# Mutating a nanobody against an anti-sigma factor antagonist

The nanobody covers a mostly helical surface on an anti-sigma factor antagonist from Adhaeribacter, a patch rich in hydrophobic side chains with polar residues along one edge. All structures and binding effects described here come from computation, and none is an experimental measurement.

Target sequence: MELYHEIKAQAYVLILSGNLDGNNTGEIDNILKKAVKSKKKNVLVDCRNLKYISSAGLGVFLSNLPAFKEKAINLIFYGLRPGVRKVFSYLGLDAILTIKDNLEEEQYDVALT

Starting nanobody: QVQLVESGGGLVQAGGSLRLSCAASGYTSSIFLMGWFRQAPGKEREGVAAMSWAGNLTLYADSVKGRFTISRDKGKNTVYLQMDSLKPEDTATYYCAAIFLSDGPEPAVQWGQGTQVTVSS

In silico complex, binder last:
């Protein structure tokens, strides 16, 4: 599991690669706390290279959502592979979390440019 | 384990209201999120609303925002879904669910028996 971040003009971008499970939650928790402190309105989670996610791995994002909502920060997952997307769907979270197939949608072009 | 019992479903006319209740028992301290799913005939089950067991997070599907409210009595193991401004498309079996964290690909959800909500036009 490799984790990178980029700070852009309108967004804090997390880039996930490999497998995310309970062994990675501490590292993810730390960077999400940094993202909250960044004052960015959008936190984008780049999942294009994410091969696997467990519910424990997904749980670290959910545990940080109260801080995001308090600061009016949008948490957005994009580029989910079909297998990973199924975990979100199975847990019923795809109707509740913000999930995008890609970032070519007009509402996100400004945040990424 | 955890046992979930739903109540409060029924038949209501469009524009009406219903309040669903879900009582949790057993090892409830292990619950991460508790919430409501619904399934209409011929459709996949979808999440409707959820709240963290700690009470500091609520989540809603876009289709129900502003109409449905999830709540919990502090210190009690009962979660409620207040459903206002009901539409025919809200017709479904509503399931209470407890979500647990796990590292496996296995299901991390405990389901209730379901309660029917029917909204007539």
């Amino acid at each position: 599991m490799e984790l990178y971040h980029e700070i852009k003009a309108q967004a804090y971008v997390l880039i996930l690669s490999g497998n995310l499970d309970g062994n990675n939650t501490g590292e993810i928790d730390n960077i999400l706390k940094k993202a909250v402190k960044s004052k960015k309105k959008n936190v984008l989670v780049d999942c294009r290279n994410l091969k696997y996610i467990s519910s424990a791995g997904l749980g670290v994002f959910l545990s940080n959502l109260p801080a995001f909502k308090e600061k009016a920060i949008n948490l957005i997952f994009y580029g989910l592979r079909p297998g990973v997307r199924k975990v979100f769907s199975y847990l019923g979270l795809d109707a509740i979390l913000t999930i995008k197939d890609n970032l070519e949608e007009e509402q996100y072009d400004v945040a990424l440019t | 384990q955890v046992q979930l019992v739903e109540s409060g479903g029924g038949l209501v006319q469009a524009g009406g209201s219903l309040r669903l209740s879900c009582a949790a028992s057993g090892y409830t301290s292990s619950i991460f999120l508790m919430g409501w799913f619904r399934q209409a005939p011929g459709k996949e089950r979808e999440g409707v609303a959820a709240m963290s067991w700690a009470g500091n997070l609520t989540l809603y599907a876009d289709s129900v925002k502003g109409r449905f409210t999830i709540s919990r009595d502090k210190g009690k193991n009962t979660v409620y879904l207040q459903m206002d401004s009901l539409k025919p498309e809200d017709t479904a079996t509503y399931y209470c669910a407890a979500i647990f964290l796990s590292d496996g690909p296995e299901p991390a959800v405990q389901w209730g028996q379901g309660t029917q909500v029917t909204v007539s036009s």

Residues are numbered sequentially along each chain, without an antibody numbering scheme. At the start, the binder's CDR1 lies against the target's Gly59 and Leu62, and CDR2 reaches Leu65, Pro66, Lys69 and Ile96. CDR3 meets target Gly22, Tyr52, Ser55, Ala56 and Tyr90, while framework Phe37 rests on target Leu91 and Gly92. Each trial makes one mutation in the running best, initially this starting design.

Trial 1. With threonine in place of Ser102 in CDR3, predicted affinity increases. The serine hydrogen-bonds to target Ser55 and Ala56. Threonine still bonds to both, and its backbone also reaches target Ser54, although binder Phe37 loses target Leu91. The branched side chain may steady the loop while preserving the hydroxyl. Thr102 is carried forward.

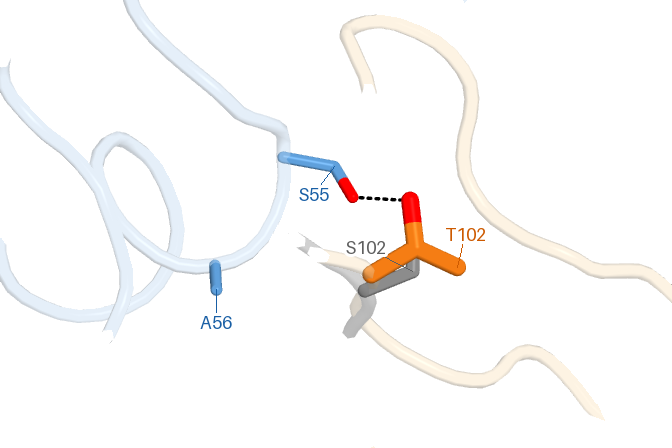
Threonine in place of Ser102 near target Ser55 and Ala56, with the old side chain gray, the new one orange and target residues blue. Throughout, dashed lines are the polar contacts of just the one model drawn; some don't hold up in repeat predictions, and the text doesn't count them.

Trial 2. Glycine in place of Leu59 in CDR2 underperforms in silico. Leucine rests against target Ile96, whereas glycine only grazes Ala95 and Ile96. Binder Leu57 gains contact with target Lys69, but this apparently does not repay the lost hydrophobic packing in this design. The running best keeps Leu59.

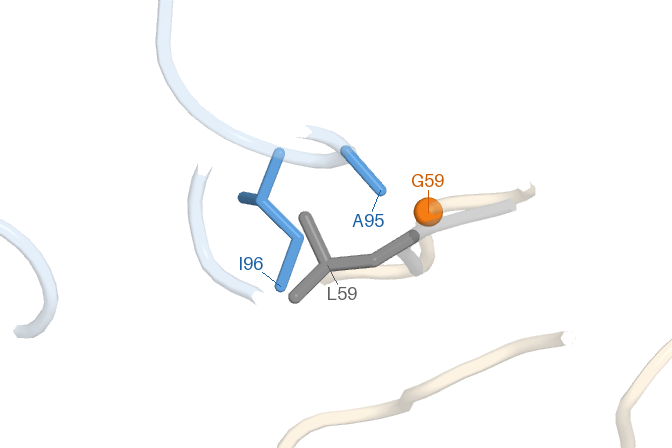
Glycine in place of Leu59 near target Ala95 and Ile96, with the old binder laid onto the new pose.

Trial 3. Tyrosine in place of Leu33 in CDR1 leaves predicted affinity about the same. The leucine has no lasting contact with the target, and the larger ring reaches target Leu62. An added contact need not bring an added benefit, and the mutation is set aside.

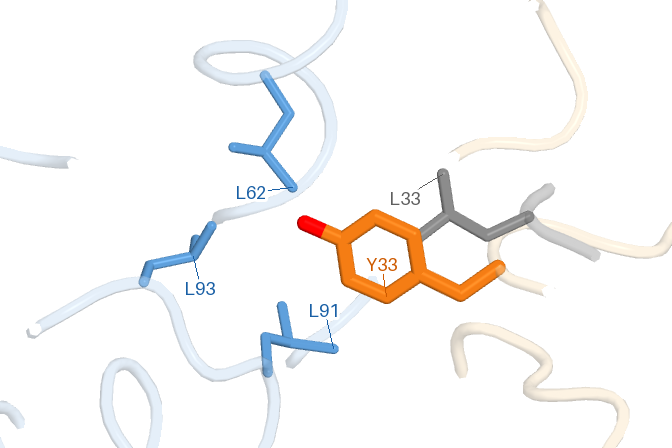
Tyrosine in place of Leu33 near target Leu62, Leu91 and Leu93.

Trial 4. For alanine in place of Gly104 in CDR3, the predicted effect is neutral. Alanine retains glycine's backbone pairing with target Ser55 and adds further hydrogen bonding to that residue, while binder Pro105 picks up target Val87. The methyl group seems to be merely tolerated, and Gly104 stays.

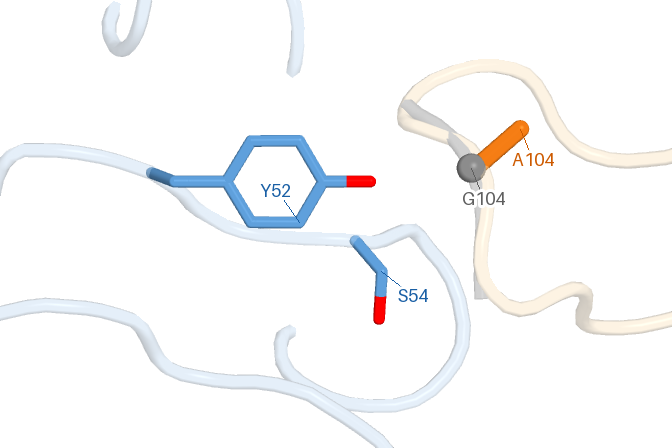
Alanine in place of Gly104 near target Tyr52 and Ser54.

Trial 5. Isoleucine in place of Pro105 in CDR3 is expected to give a much weaker binder. Proline sits against target Tyr52, but the variant yields no reliable pose from which to read contacts. Isoleucine is also hydrophobic, so the loss may reflect proline's compact shape or its restraint on the backbone. Pro105 is retained.

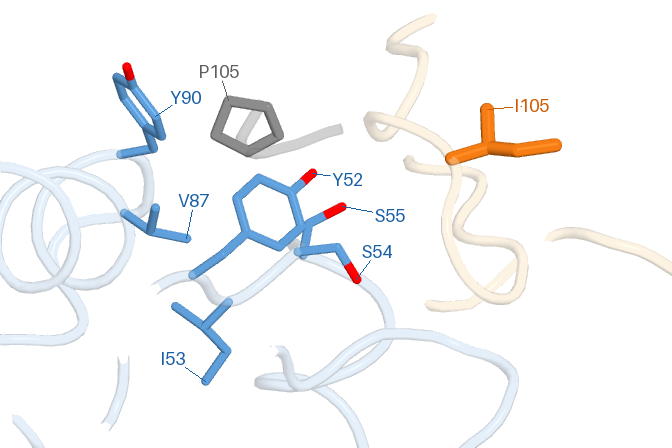
Isoleucine in place of Pro105, laid onto the earlier design's pose, near target Tyr52, Ser55, Val87 and Tyr90.

Trial 6. With glycine in place of Pro107 in CDR3, the design outperforms the running best in silico. Proline lies against target Ser55, Tyr90 and Leu91, while glycine just brushes Tyr90, and binder Leu101, Gly104 and Glu106 also give up contacts. In exchange, binder Phe37 settles on target Leu91 and Gly92, and the backbone of binder Thr58 hydrogen-bonds to target Lys69. A smaller, more flexible residue may let the rest of the nanobody seat better. Gly107 joins Thr102.

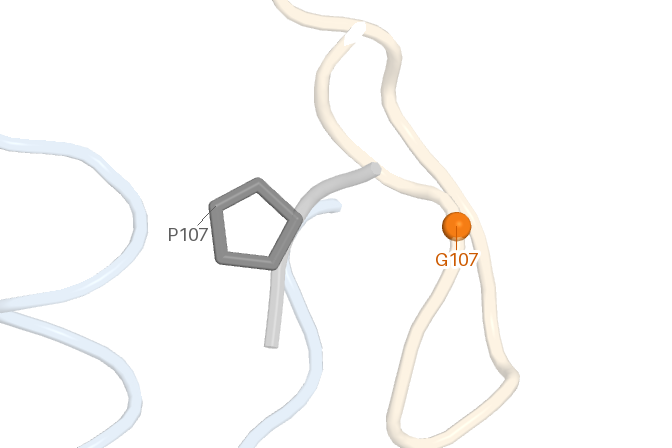
Glycine in place of Pro107, with the old binder laid onto the new pose and no target residue close enough to be drawn.

Trial 7. Glycine in place of Leu59 is tried again, and the predicted effect is now positive. As before, leucine's packing on target Ile96 gives way to a faint touch on Ala95 and Ile96. This time binder Leu33, Ala50 and Leu57 close around Ile96, though Leu57 leaves target Pro66 and binder Ile99 leaves target Leu91. The only sequence difference from trial 2 is Gly107, which may allow neighbors to make use of the vacated space. Gly59 enters the running best.

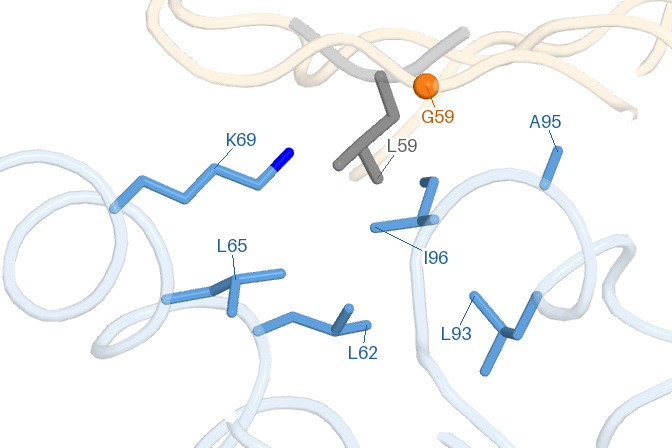
Glycine in place of Leu59, with target residues including Leu65, Ala95 and Ile96.

Trial 8. Tyrosine in place of Asp103 in CDR3 is far inferior by the score. Despite lying near the like-charged target Asp21, the aspartate hydrogen-bonds to target Ser54 and the backbone of Gly22, while its own backbone bonds to Tyr52. Tyrosine keeps only backbone bonds, to Tyr52 and Ser54, and simply leans on Gly22. Binder Thr102 also loses its backbone pairing with target Ser55. A short hydrogen-bond acceptor seems to fit this edge better than a bulky ring, and Asp103 remains.

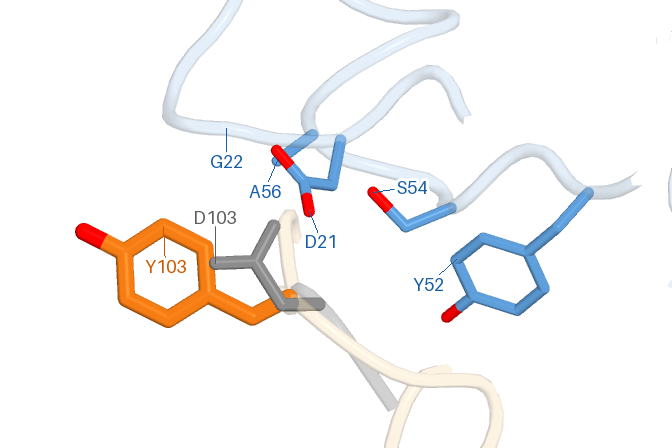
Tyrosine in place of Asp103 near target Asp21, Gly22, Tyr52 and Ser54.

Trial 9. With aspartate in place of Leu57 in CDR2, predicted affinity decreases sharply. Leucine packs against target Leu65, Lys69 and Ile96, and the variant cannot be placed with confidence. Although a lysine is nearby, the site probably calls for a nonpolar side chain, since burying a carboxylate is costly. The mutation is dropped.

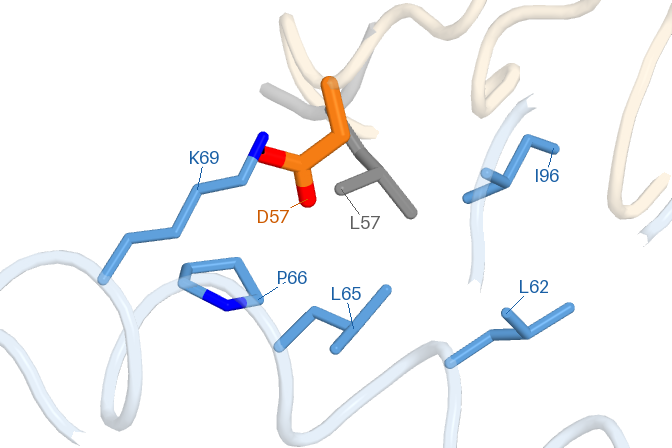
Aspartate in place of Leu57 near target Leu65, Pro66, Lys69 and Ile96.

Trial 10. Aspartate in place of Gly104 is superior by the score. Glycine by now hardly touches target Tyr52, and aspartate makes no persistent target contact. Elsewhere, binder Leu57 trades target Ile96 for Pro66, binder Leu101 takes over target Gly59 from Phe32, and binder Thr102 loses its bond to target Ser54. These mixed changes do not clearly explain the gain. Asp104 is carried forward.

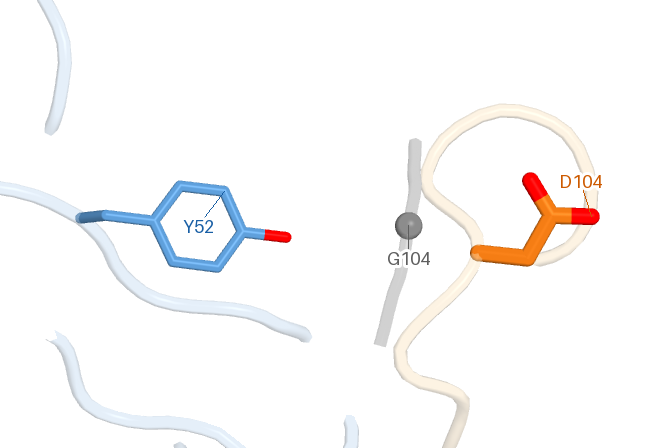
Aspartate in place of Gly104 near target Tyr52.

Trial 11. Leucine in place of Phe32 in CDR1 is expected to make a weaker binder. Phenylalanine rests on target Leu62, and leucine touches both Leu62 and target Gly59, while binder Leu101 loses Gly59. Binder Leu33 and Ile99 gain contacts too, so the shape of the packing may matter more than its extent, with a flat ring fitting better. Phe32 stays.

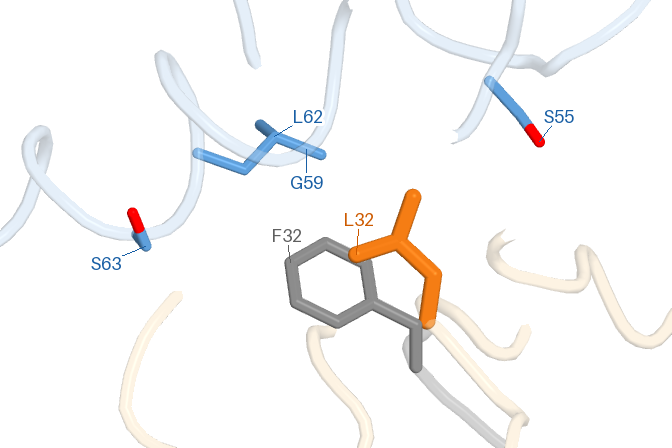
Leucine in place of Phe32 near target Ser55, Gly59, Leu62 and Ser63.

Trial 12. Phenylalanine in place of Leu33 performs on a par with the running best in silico. Leucine now contacts target Ile96, and the ring extends this to Leu62 and Leu93. Binder Phe32 also gains target Gly59, and binder Asp103 touches target Asp21. As with tyrosine, there seems to be room for a ring but little reward, so Leu33 is kept.

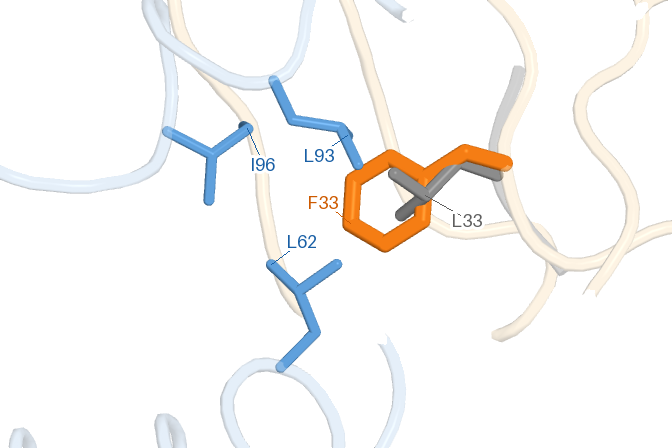
Phenylalanine in place of Leu33 near target Leu62, Leu93 and Ile96.

Trial 13. With histidine in place of Phe32, predicted affinity is essentially unchanged. Histidine only skims target Leu62, where phenylalanine packs, and binder Ile99 gains target Leu91. Taken with the leucine result, this suggests that a flat ring matters more here than hydrophobicity alone. The running best is unaltered.

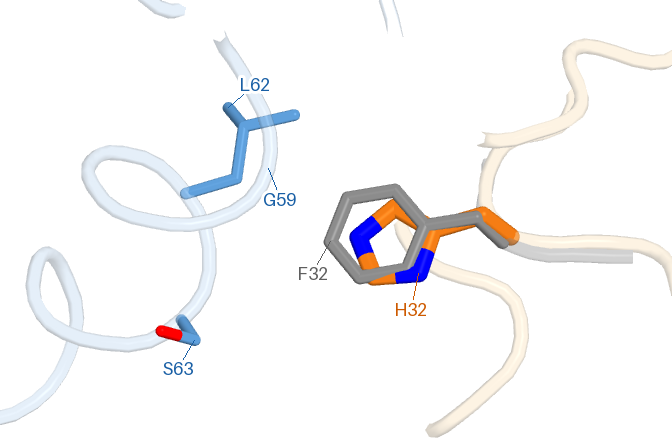
Histidine in place of Phe32 near target Gly59, Leu62 and Ser63.

Trial 14. For aspartate in place of Phe32, the predicted effect is strongly negative. The contact with target Leu62 disappears, the pose shifts, and binder Thr102 loses its backbone pairing with target Ser55. A short, charged side chain probably cannot cover this nonpolar spot, and the disturbance extends to CDR3. Phe32 is retained.

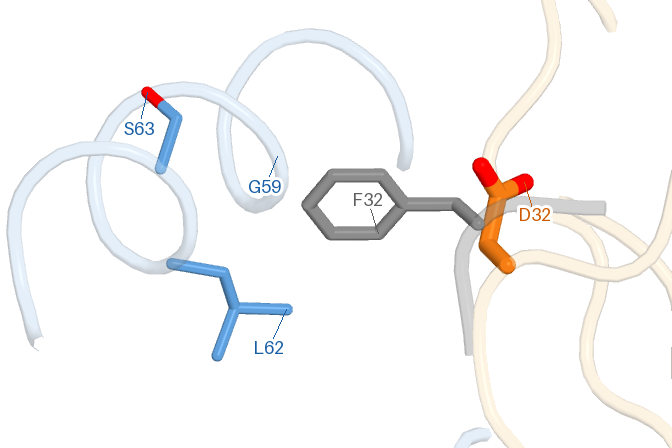
Aspartate in place of Phe32 near target Gly59, Leu62 and Ser63.

Trial 15. Proline in place of Leu57 underperforms by a wide margin in silico. Leucine spans target Leu65, Pro66 and Lys69. Proline keeps Leu65 and touches Ile96 but loses Pro66 and Lys69, and gains at binder Phe32, Ile99 and Asp103 do not compensate. Being nonpolar is apparently not enough: leucine's reach or its freer backbone may also be needed. Leu57 stays.

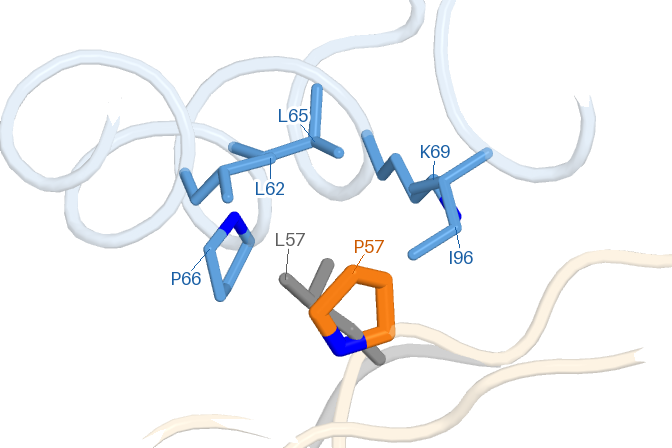
Proline in place of Leu57 near target Leu65, Pro66, Lys69 and Ile96.

Trial 16. Aspartate in place of Leu101 in CDR3 causes a large decrease in predicted affinity. Leucine covers target Ala56 and Gly59, and no dependable pose emerges for the variant. These small residues leave a flat stretch of helix that likely suits a hydrophobic side chain and offers a charge no partner. Leu101 is kept.

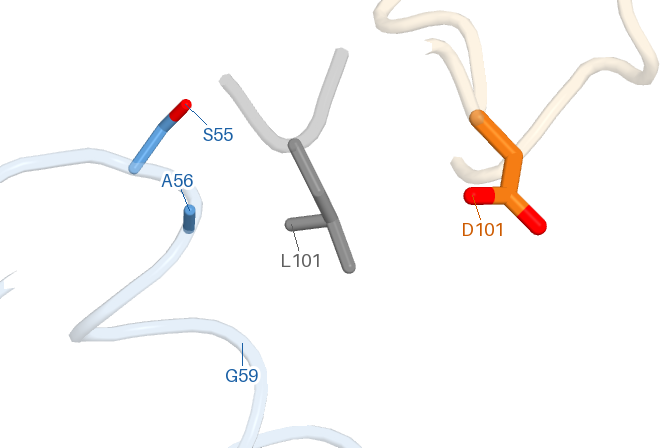
Aspartate in place of Leu101, laid onto the earlier design's pose, near target Ser55, Ala56 and Gly59.

Trial 17. With serine in place of the binder's Gly59, the design is expected to be a far weaker binder. Where glycine barely reaches target Ala95 and Ile96, serine packs on both and hydrogen-bonds to the Ala95 backbone. However, binder Tyr60 loses its own backbone pairing with Ala95. Once the surfaces sit this close, even a small side chain may disrupt their fit. Gly59 remains.

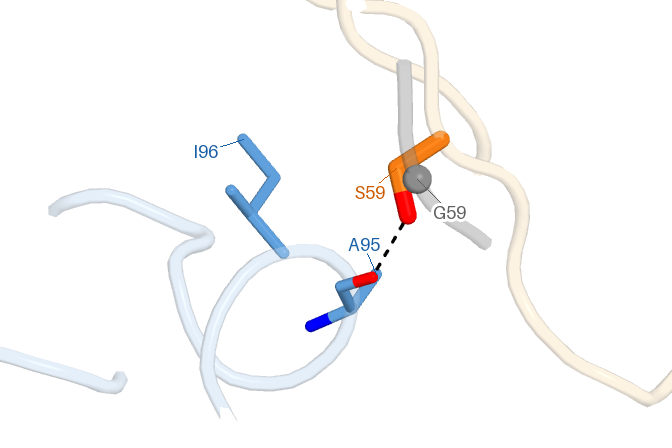
Serine in place of binder Gly59 near target Ala95 and Ile96.

The best design overall is the one from trial 10, carrying Gly59, Thr102, Asp104 and Gly107. It is far superior to the start by the score, and its interface is predicted with confidence.

Final nanobody: QVQLVESGGGLVQAGGSLRLSCAASGYTSSIFLMGWFRQAPGKEREGVAAMSWAGNLTGYADSVKGRFTISRDKGKNTVYLQMDSLKPEDTATYYCAAIFLTDDPEGAVQWGQGTQVTVSS

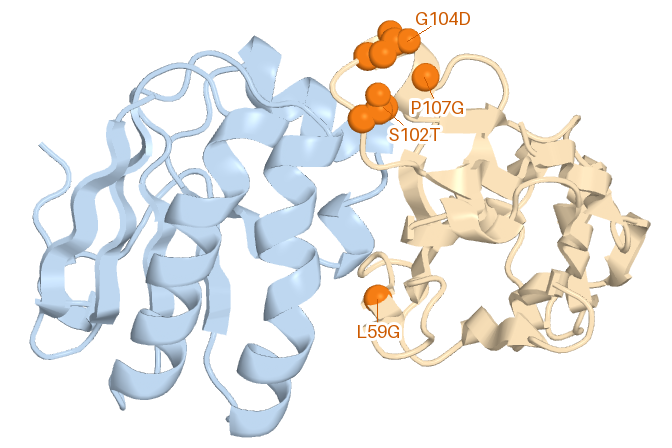
The final complex, with the target pale blue, the binder pale orange and the side chains that differ from the start as orange spheres.

The predictions favor a binder that pairs hydrophobic cover of the helices with hydrogen bonds at the polar edge. On the helices, they favor leucine at binder position 57 against target Leu65, Pro66 and Lys69, leucine at 101 over target Ala56 and Gly59, and a flat ring at 32 beside target Leu62. At the edge, they favor binder Thr102 bonding to target Ser55 and Ala56, binder Asp103 bonding to target Gly22 and Ser54, and proline kept at 105. Aspartate at 104 helps without a clear structural reason.

Glycine is preferred at binder position 107 and, once that is present, at 59, where the final design has binder Leu33 and Ala50 against target Ile96 and binder Tyr60 paired with target Ala95. Larger rings at 33 bring no predicted benefit. The changes to avoid are aspartate at 32, 57 or 101, leucine at 32, proline at 57, tyrosine at 103, isoleucine at 105 and serine at 59.